Student: Which surface of the target, a RidA family protein from Miniimonas, does this nanobody cover?

The target sequence is: MTDITRTATPFSYSAAVAAGDLVFLGLHRGFGDDLVAQLDGAIEGVTATLSGYGVSLTSLVKVNVWLRDVADLPTMEHRFERYFPGGEYPARMTATTQFFDADCLVMVEGIAYRGPQG

The starting nanobody is: DVQLVESGGGLVQAGGSLGLSCAASGTTRLAVRMGWYRQAPGKQREMVATSSLLGIIKYADSAKGRFTISRDNAKNTVYLQMNSLKPEDTAVYYCNYELGGFEYGPIDYWGQGTQVTVSS

Tutor: It covers a helix and a neighbouring patch of loops. Binder loops CDR1 and CDR2 lie along the helix, from target D40 to S51, while CDR3 reaches target P10, F11, Y13 and L27. Numbering runs sequentially along each chain, without an antibody scheme. All structures and outcomes here are computed predictions, not laboratory measurements.

Student: What is your verdict on G105T: a help, a hindrance, or neither for binding?

Tutor: A predicted hindrance, so the starting design stays. In CDR3, glycine and threonine alike only graze target F31. Elsewhere, binder F102 gains contacts, but binder R29 loses target A48 and T49, and binder L30 loses its hydrogen bond to target S51. A branched residue may restrict the loop and shift how the nanobody sits.

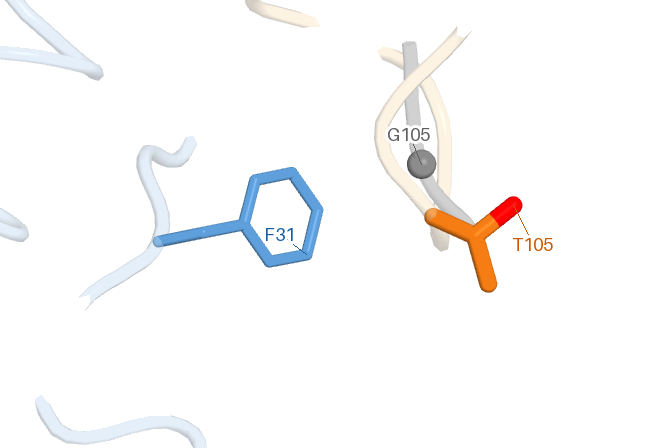
G105T beside target F31, with the old side chain gray, the new one orange and target residues blue. Throughout, dashed lines are the polar contacts of just the one model drawn; the description keeps to bonds found in a majority of the models.

Student: For L53W with P106L, which way does binding move?

Tutor: Sharply downward, in the prediction. L53 in CDR2 rests against target E44, T47 and A48, while P106 in CDR3 brushes target F31. The variant has no reliable placement. Tryptophan may crowd the helix, or losing proline may loosen CDR3, but the effects cannot be separated.

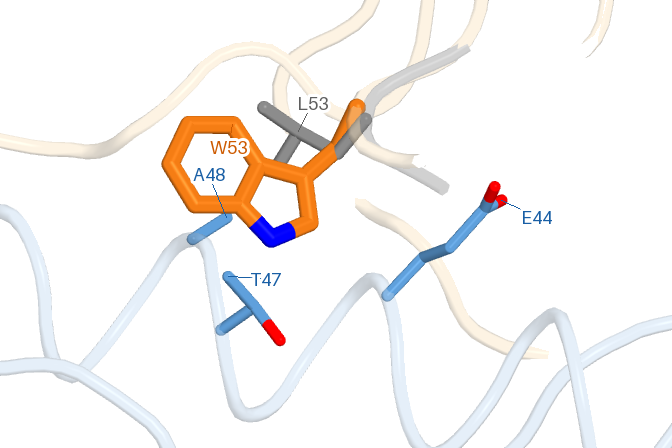
L53W laid onto the earlier design's pose, with target E44, T47 and A48.

Student: Is L53W with E103P going to bind worse?

Tutor: Yes, it is predicted to be far worse, with no dependable bound structure. Binder E103 makes backbone hydrogen bonds to target Y13 and R29. Proline lacks a backbone NH and restricts the chain, which could disturb that arrangement, though the tryptophan is again a suspect.

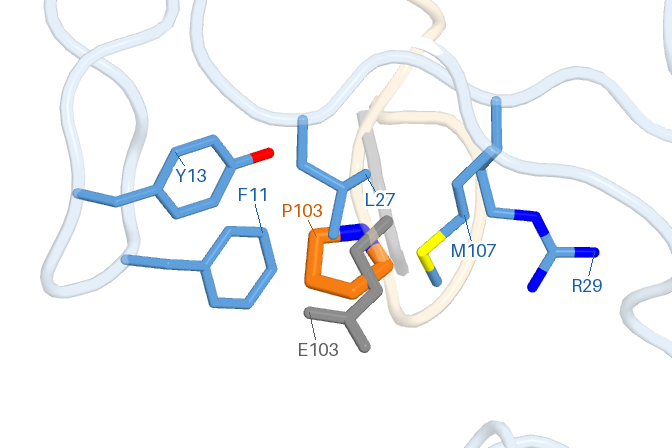
E103P among target F11, Y13, L27, R29 and M107.

Student: Is R29Y with G101A likely to harm binding?

Tutor: Yes, likely very harmful. Binder R29 in CDR1 touches target A48 and hydrogen-bonds to T49, while binder G101 in CDR3 pairs backbones with target R29. The variant's position is too uncertain to read contacts from. Tyrosine may lack arginine's reach, or alanine may strain a turn that suits glycine.

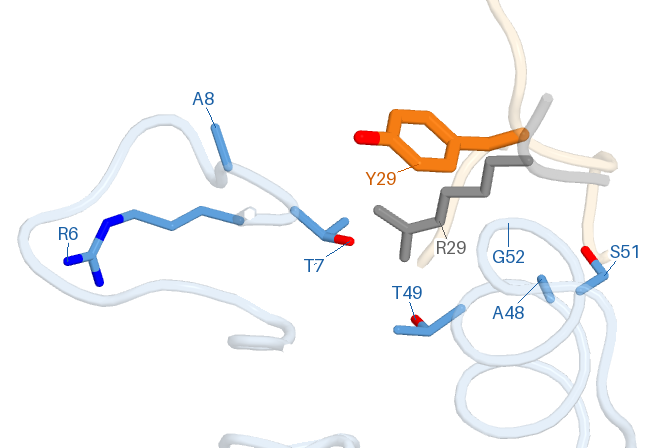
Binder R29Y near target T7, A8, A48, T49 and S51.

Student: Would L30P be a help, a hindrance, or neither?

Tutor: A help, by prediction, and it becomes the best design so far. In CDR1, leucine touches target S51 and bonds to it through the backbone. Proline gives up that hydrogen bond but lies against both A48 and S51. Binder R29 gains a bond to the backbone of target G45, and binder Y104 reaches target P10, although some other contacts go. The compact ring may hold CDR1 in a shape that fits the helix.

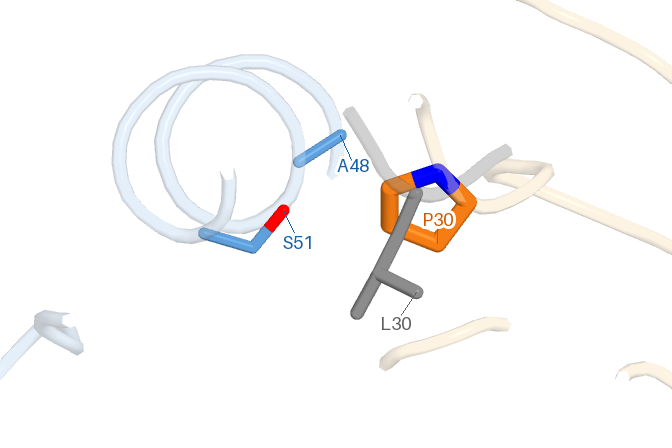
L30P beside target A48 and S51.

Student: From there, in which direction does P30D take binding?

Tutor: Downward: predicted binding deteriorates, so proline stays. Aspartate restores the backbone bond to target S51 but leaves A48, and the new contacts of binder R29 and Y104 disappear. That suggests proline's fit is worth more here than the hydrogen bond.

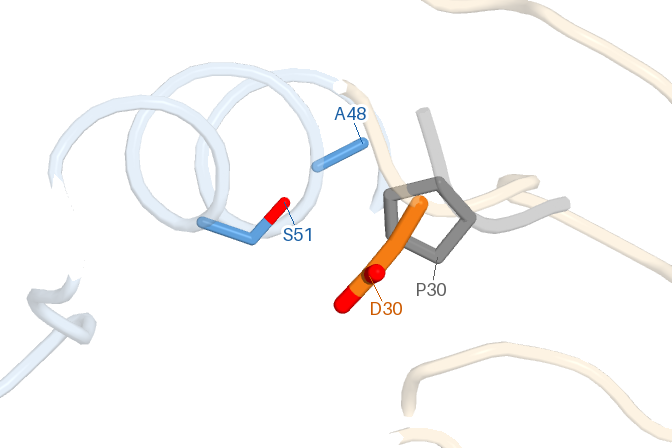
P30D beside target A48 and S51.

Student: Will R33Y with L54Y bind the target worse?

Tutor: Yes, far worse as modelled, and no trustworthy pose emerges. Binder R33 in CDR1 forms a salt bridge with target E44, which neutral tyrosine cannot make. L54 in CDR2 nestles among target D40, I43, E44 and Y83, where a ring may be too large. Either replacement could be responsible.

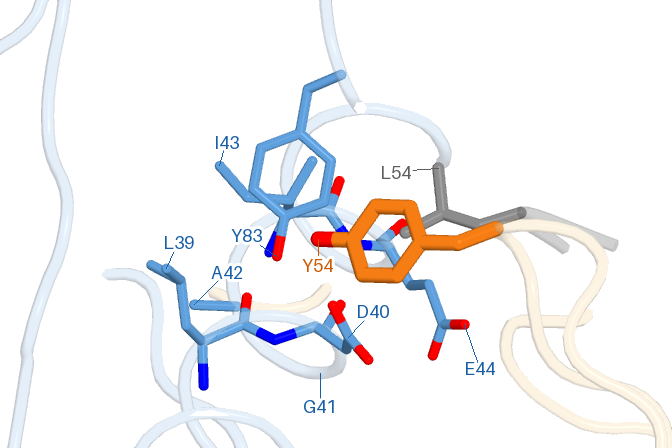
L54Y laid onto the earlier design's pose, near target D40, I43, E44 and Y83.

Student: Should I expect harm from L54E with Y104G?

Tutor: Yes, severe harm is expected, and the binding geometry is unresolved. Glutamate would put a negative charge beside the acidic target D40 and E44. Glycine removes the CDR3 ring that covers target P10 and F11. Both are plausible costs.

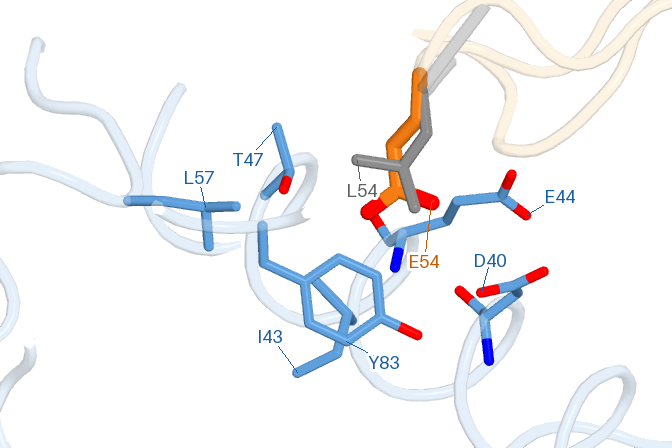
L54E laid onto the earlier design's pose, near target D40, I43, E44 and Y83.

Student: And your verdict on G101S?

Tutor: A large predicted hindrance. Serine keeps glycine's backbone bond to target R29 and adds contact with target F31, while binder Y104 loses target P10. The contacts hardly explain so large a drop. Perhaps the loop needs a backbone shape that glycine adopts more easily.

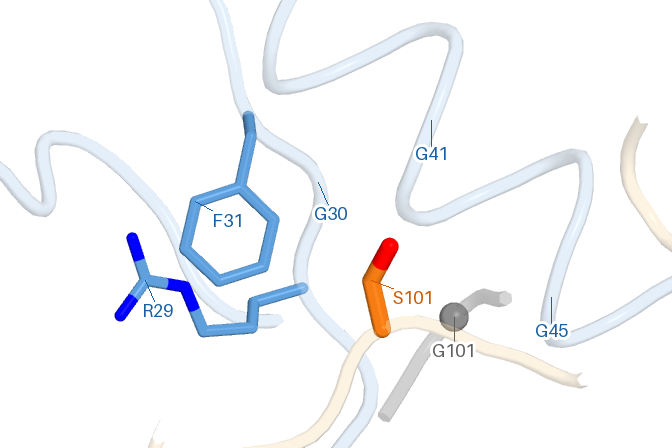
G101S with target R29, G30, F31, G41 and G45.

Student: For N53 and R103 together, the replacements L53N and E103R, what is the direction of any change?

Tutor: Upward: predicted binding improves, and both join P30 in the best design so far. Binder N53 gives up target A48, stays against E44 and T47, and adds a hydrogen bond to the E44 backbone. Binder R103 still touches target L27, and its positive charge now makes a salt bridge with target D101. Each finds a polar partner, so neither earns the credit alone.

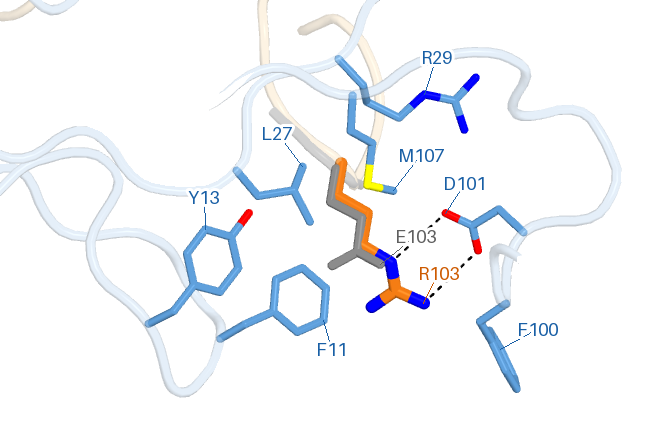
E103R near target F11, Y13, L27, F100 and D101.

Student: Is V32L going to weaken binding?

Tutor: Yes, greatly, according to the prediction. This CDR1 valine touches target E44, and leucine extends to G45 as well. No lost contact accounts for the result. The longer side chain may be too big where the nanobody lies close to the helix.

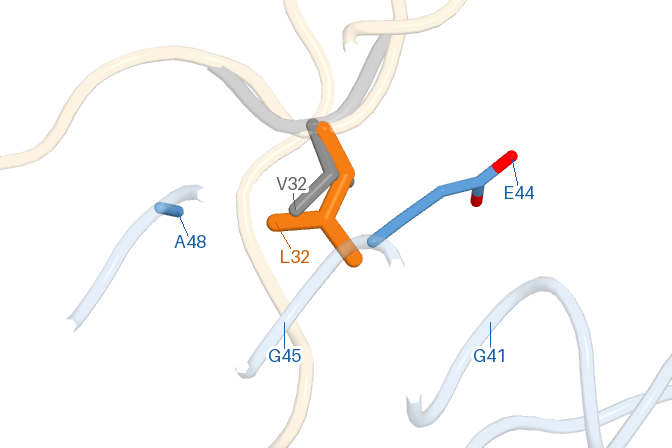
V32L facing target G41, E44, G45 and A48.

Student: Is N53V with Y104R likely to be harmful?

Tutor: Yes, likely very harmful. Valine remains against target E44 and T47 but cannot make asparagine's hydrogen bond. Arginine keeps target F11 but lets go of P10, a nonpolar surface that probably suits a flat ring better. Binder F102 gains contacts on that target loop, evidently without compensating.

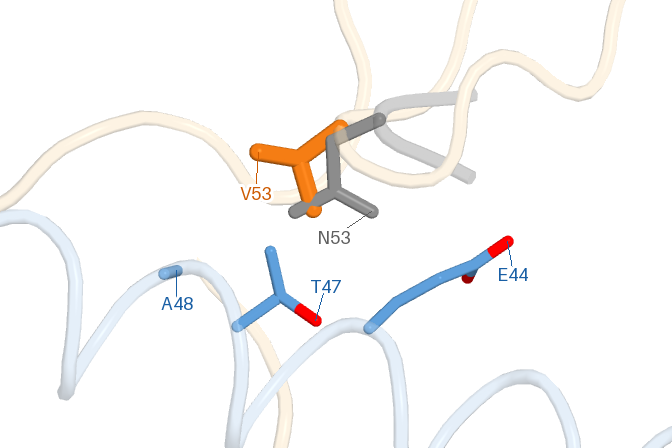
N53V against target E44, T47 and A48.

Student: Does R29N with Y104A help, hinder, or do neither?

Tutor: It hinders predicted binding badly. Binder R29 reaches target G45, A48 and T49, whereas the shorter asparagine merely skims T7. Alanine retains target F11 but loses P10, and the salt bridge from binder R103 to target D101 also goes. Both the helix and the loops lose contacts.

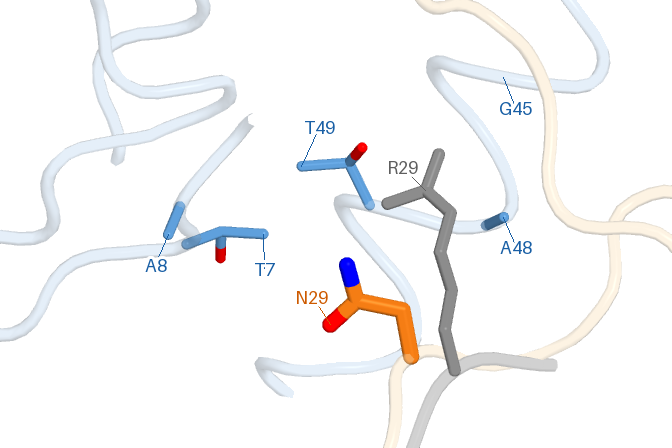
Binder R29N with target T7, A8, G45, A48 and T49.

Student: Which way does binding go with S52Q and N53S?

Tutor: Steeply downward, as computed, with no credible placement. Both CDR2 residues hydrogen-bond to target E44, with N53 reaching its backbone. The replacements are still polar, but one is longer and the other shorter, so their bonding groups may miss their partners.

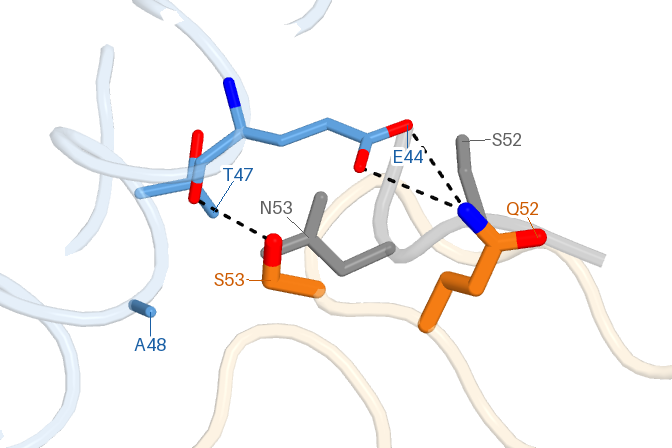
S52Q and N53S with target E44, T47 and A48.

Student: Will P30T with P106N bind worse?

Tutor: Yes, it is predicted to. Binder P30 now only brushes target A48 and S51, while threonine settles against S51 and hydrogen-bonds to it. However, asparagine has little of binder P106's contact with target F31, and binder R29 loses target G45 and A48. The prolines may supply a shape that extra hydrogen bonds cannot replace.

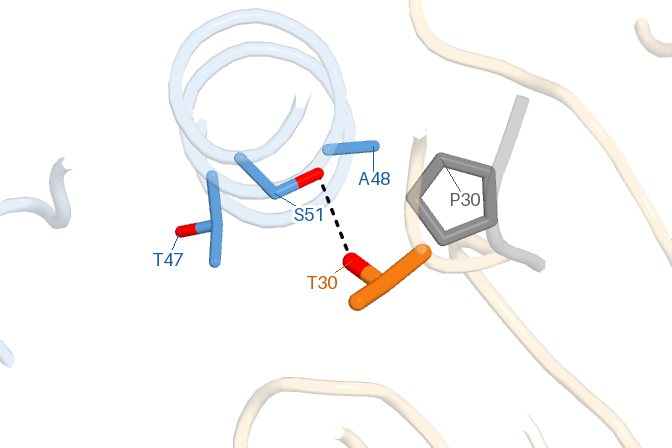
P30T beside target T47, A48 and S51.

Student: Is G100D with F102Y likely to hurt?

Tutor: No, likely beneficial, and both enter the best design so far. In CDR3, aspartate rests on target G45, which glycine scarcely reaches. Binder F102 only grazes target R29 and F31, whereas tyrosine lies against target T9, P10 and A15. This fuller packing may outweigh binder R29 losing contacts with G45, A48 and T49 on the target helix, though each replacement's share is unknown.

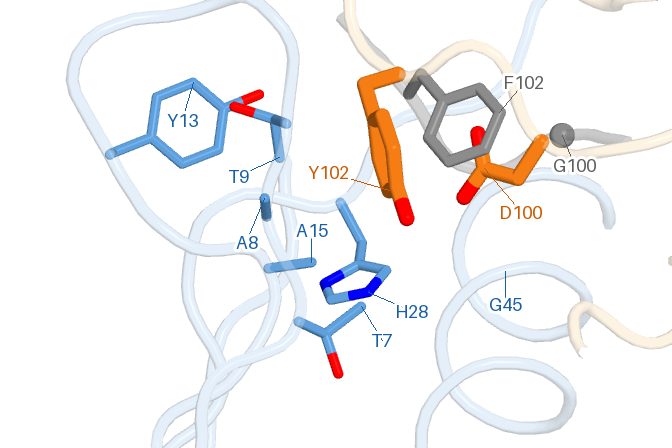
G100D and F102Y near target T9, Y13, A15, H28 and G45.

Student: How do you judge S52H with Y104L: help, hindrance, or neither?

Tutor: A major hindrance in the prediction. Histidine keeps serine's bond to target E44, and leucine, like tyrosine, touches target P10 and F11. The losses lie elsewhere: binder P30, I56 and Y102 part from target A48, D40 and P10, respectively. The new shapes may keep their own partners while displacing other residues.

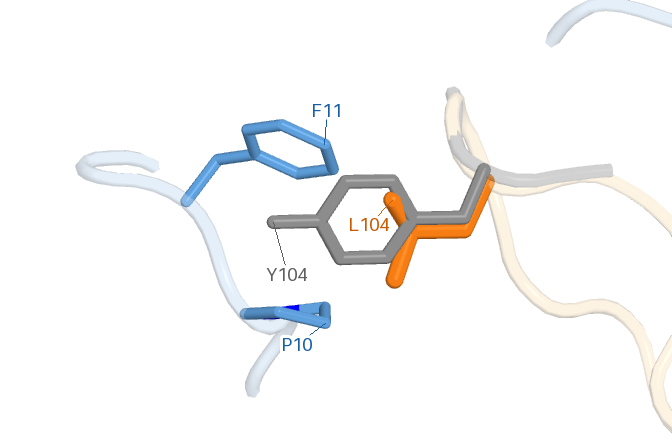
Y104L against target P10 and F11.

Student: For P30Y with D100G, where does binding head?

Tutor: Far downward, as modelled. Tyrosine trades proline's contact with target A48 for packing and a backbone bond at S51. Glycine nearly loses target G45. CDR3 regains backbone bonds to target Y13 and R29, but binder R103 leaves target F11. Again, added hydrogen bonds seem not to repay lost packing.

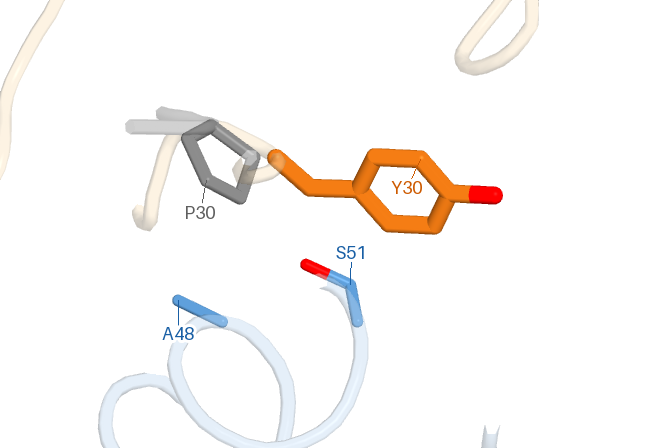
P30Y beside target A48 and S51.

Student: Is D100P with Y102F going to bind worse?

Tutor: Yes, the prediction is much worse. Proline loses aspartate's contact with target G45 and finds no stable alternative, and binder P30 leaves target A48. Phenylalanine keeps target T9, P10 and A15. That points toward the proline, although tyrosine's hydroxyl could matter too.

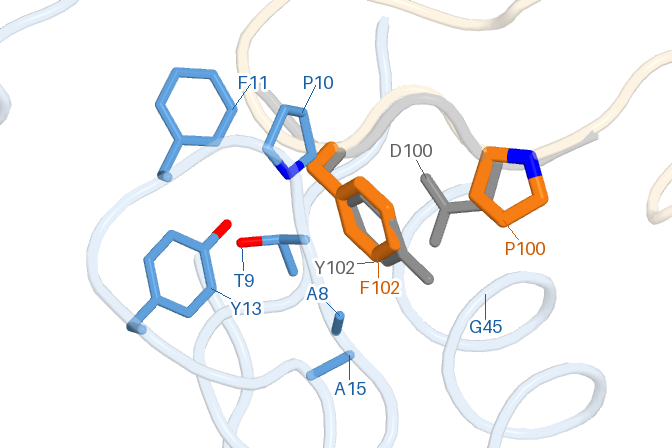
D100P and Y102F near target T9, P10, A15 and G45.

Student: Which design is best overall?

Tutor: The one carrying L30P, L53N, G100D, F102Y and E103R. It is predicted to bind far better than the start, with a confidently modelled interface.

Its sequence is: DVQLVESGGGLVQAGGSLGLSCAASGTTRPAVRMGWYRQAPGKQREMVATSSNLGIIKYADSAKGRFTISRDNAKNTVYLQMNSLKPEDTAVYYCNYELDGYRYGPIDYWGQGTQVTVSS

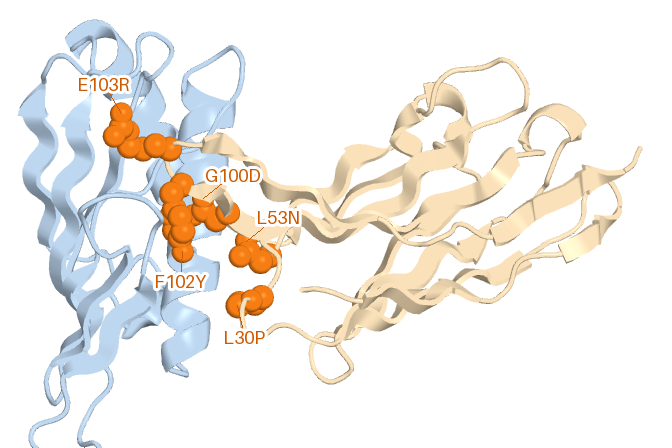
The whole final complex, with the target pale blue, the binder pale orange and side chains that differ from the start as orange spheres.

Student: So what does this target want from a binder?

Tutor: Along the helix, the predictions favor surrounding target E44 with a positive binder R33, short hydrogen-bonding S52 and N53, and a compact V32. They favor proline at binder position 30, against target A48, and retain leucine at 54, against target I43 and Y83.

In CDR3, they favor aspartate at 100 against target G45, glycine at 101, and tyrosines at 102 and 104 over the target loop from T9 to F11. Arginine at 103 pairs with target D101, and proline at 106 meets target F31.

They disfavor replacing the binder's glycines with serine at 101 or threonine at 105, putting aspartate at 30, or enlarging V32 to leucine. Designs with bulkier residues at 52 to 54, or without the ring at 104, also fare poorly, though that evidence comes from paired replacements. Among the gains, only L30P is isolated. Overall, the predictions favor side chains of fitting size and charge on loops that keep their shape, and an added contact is no guarantee of improvement.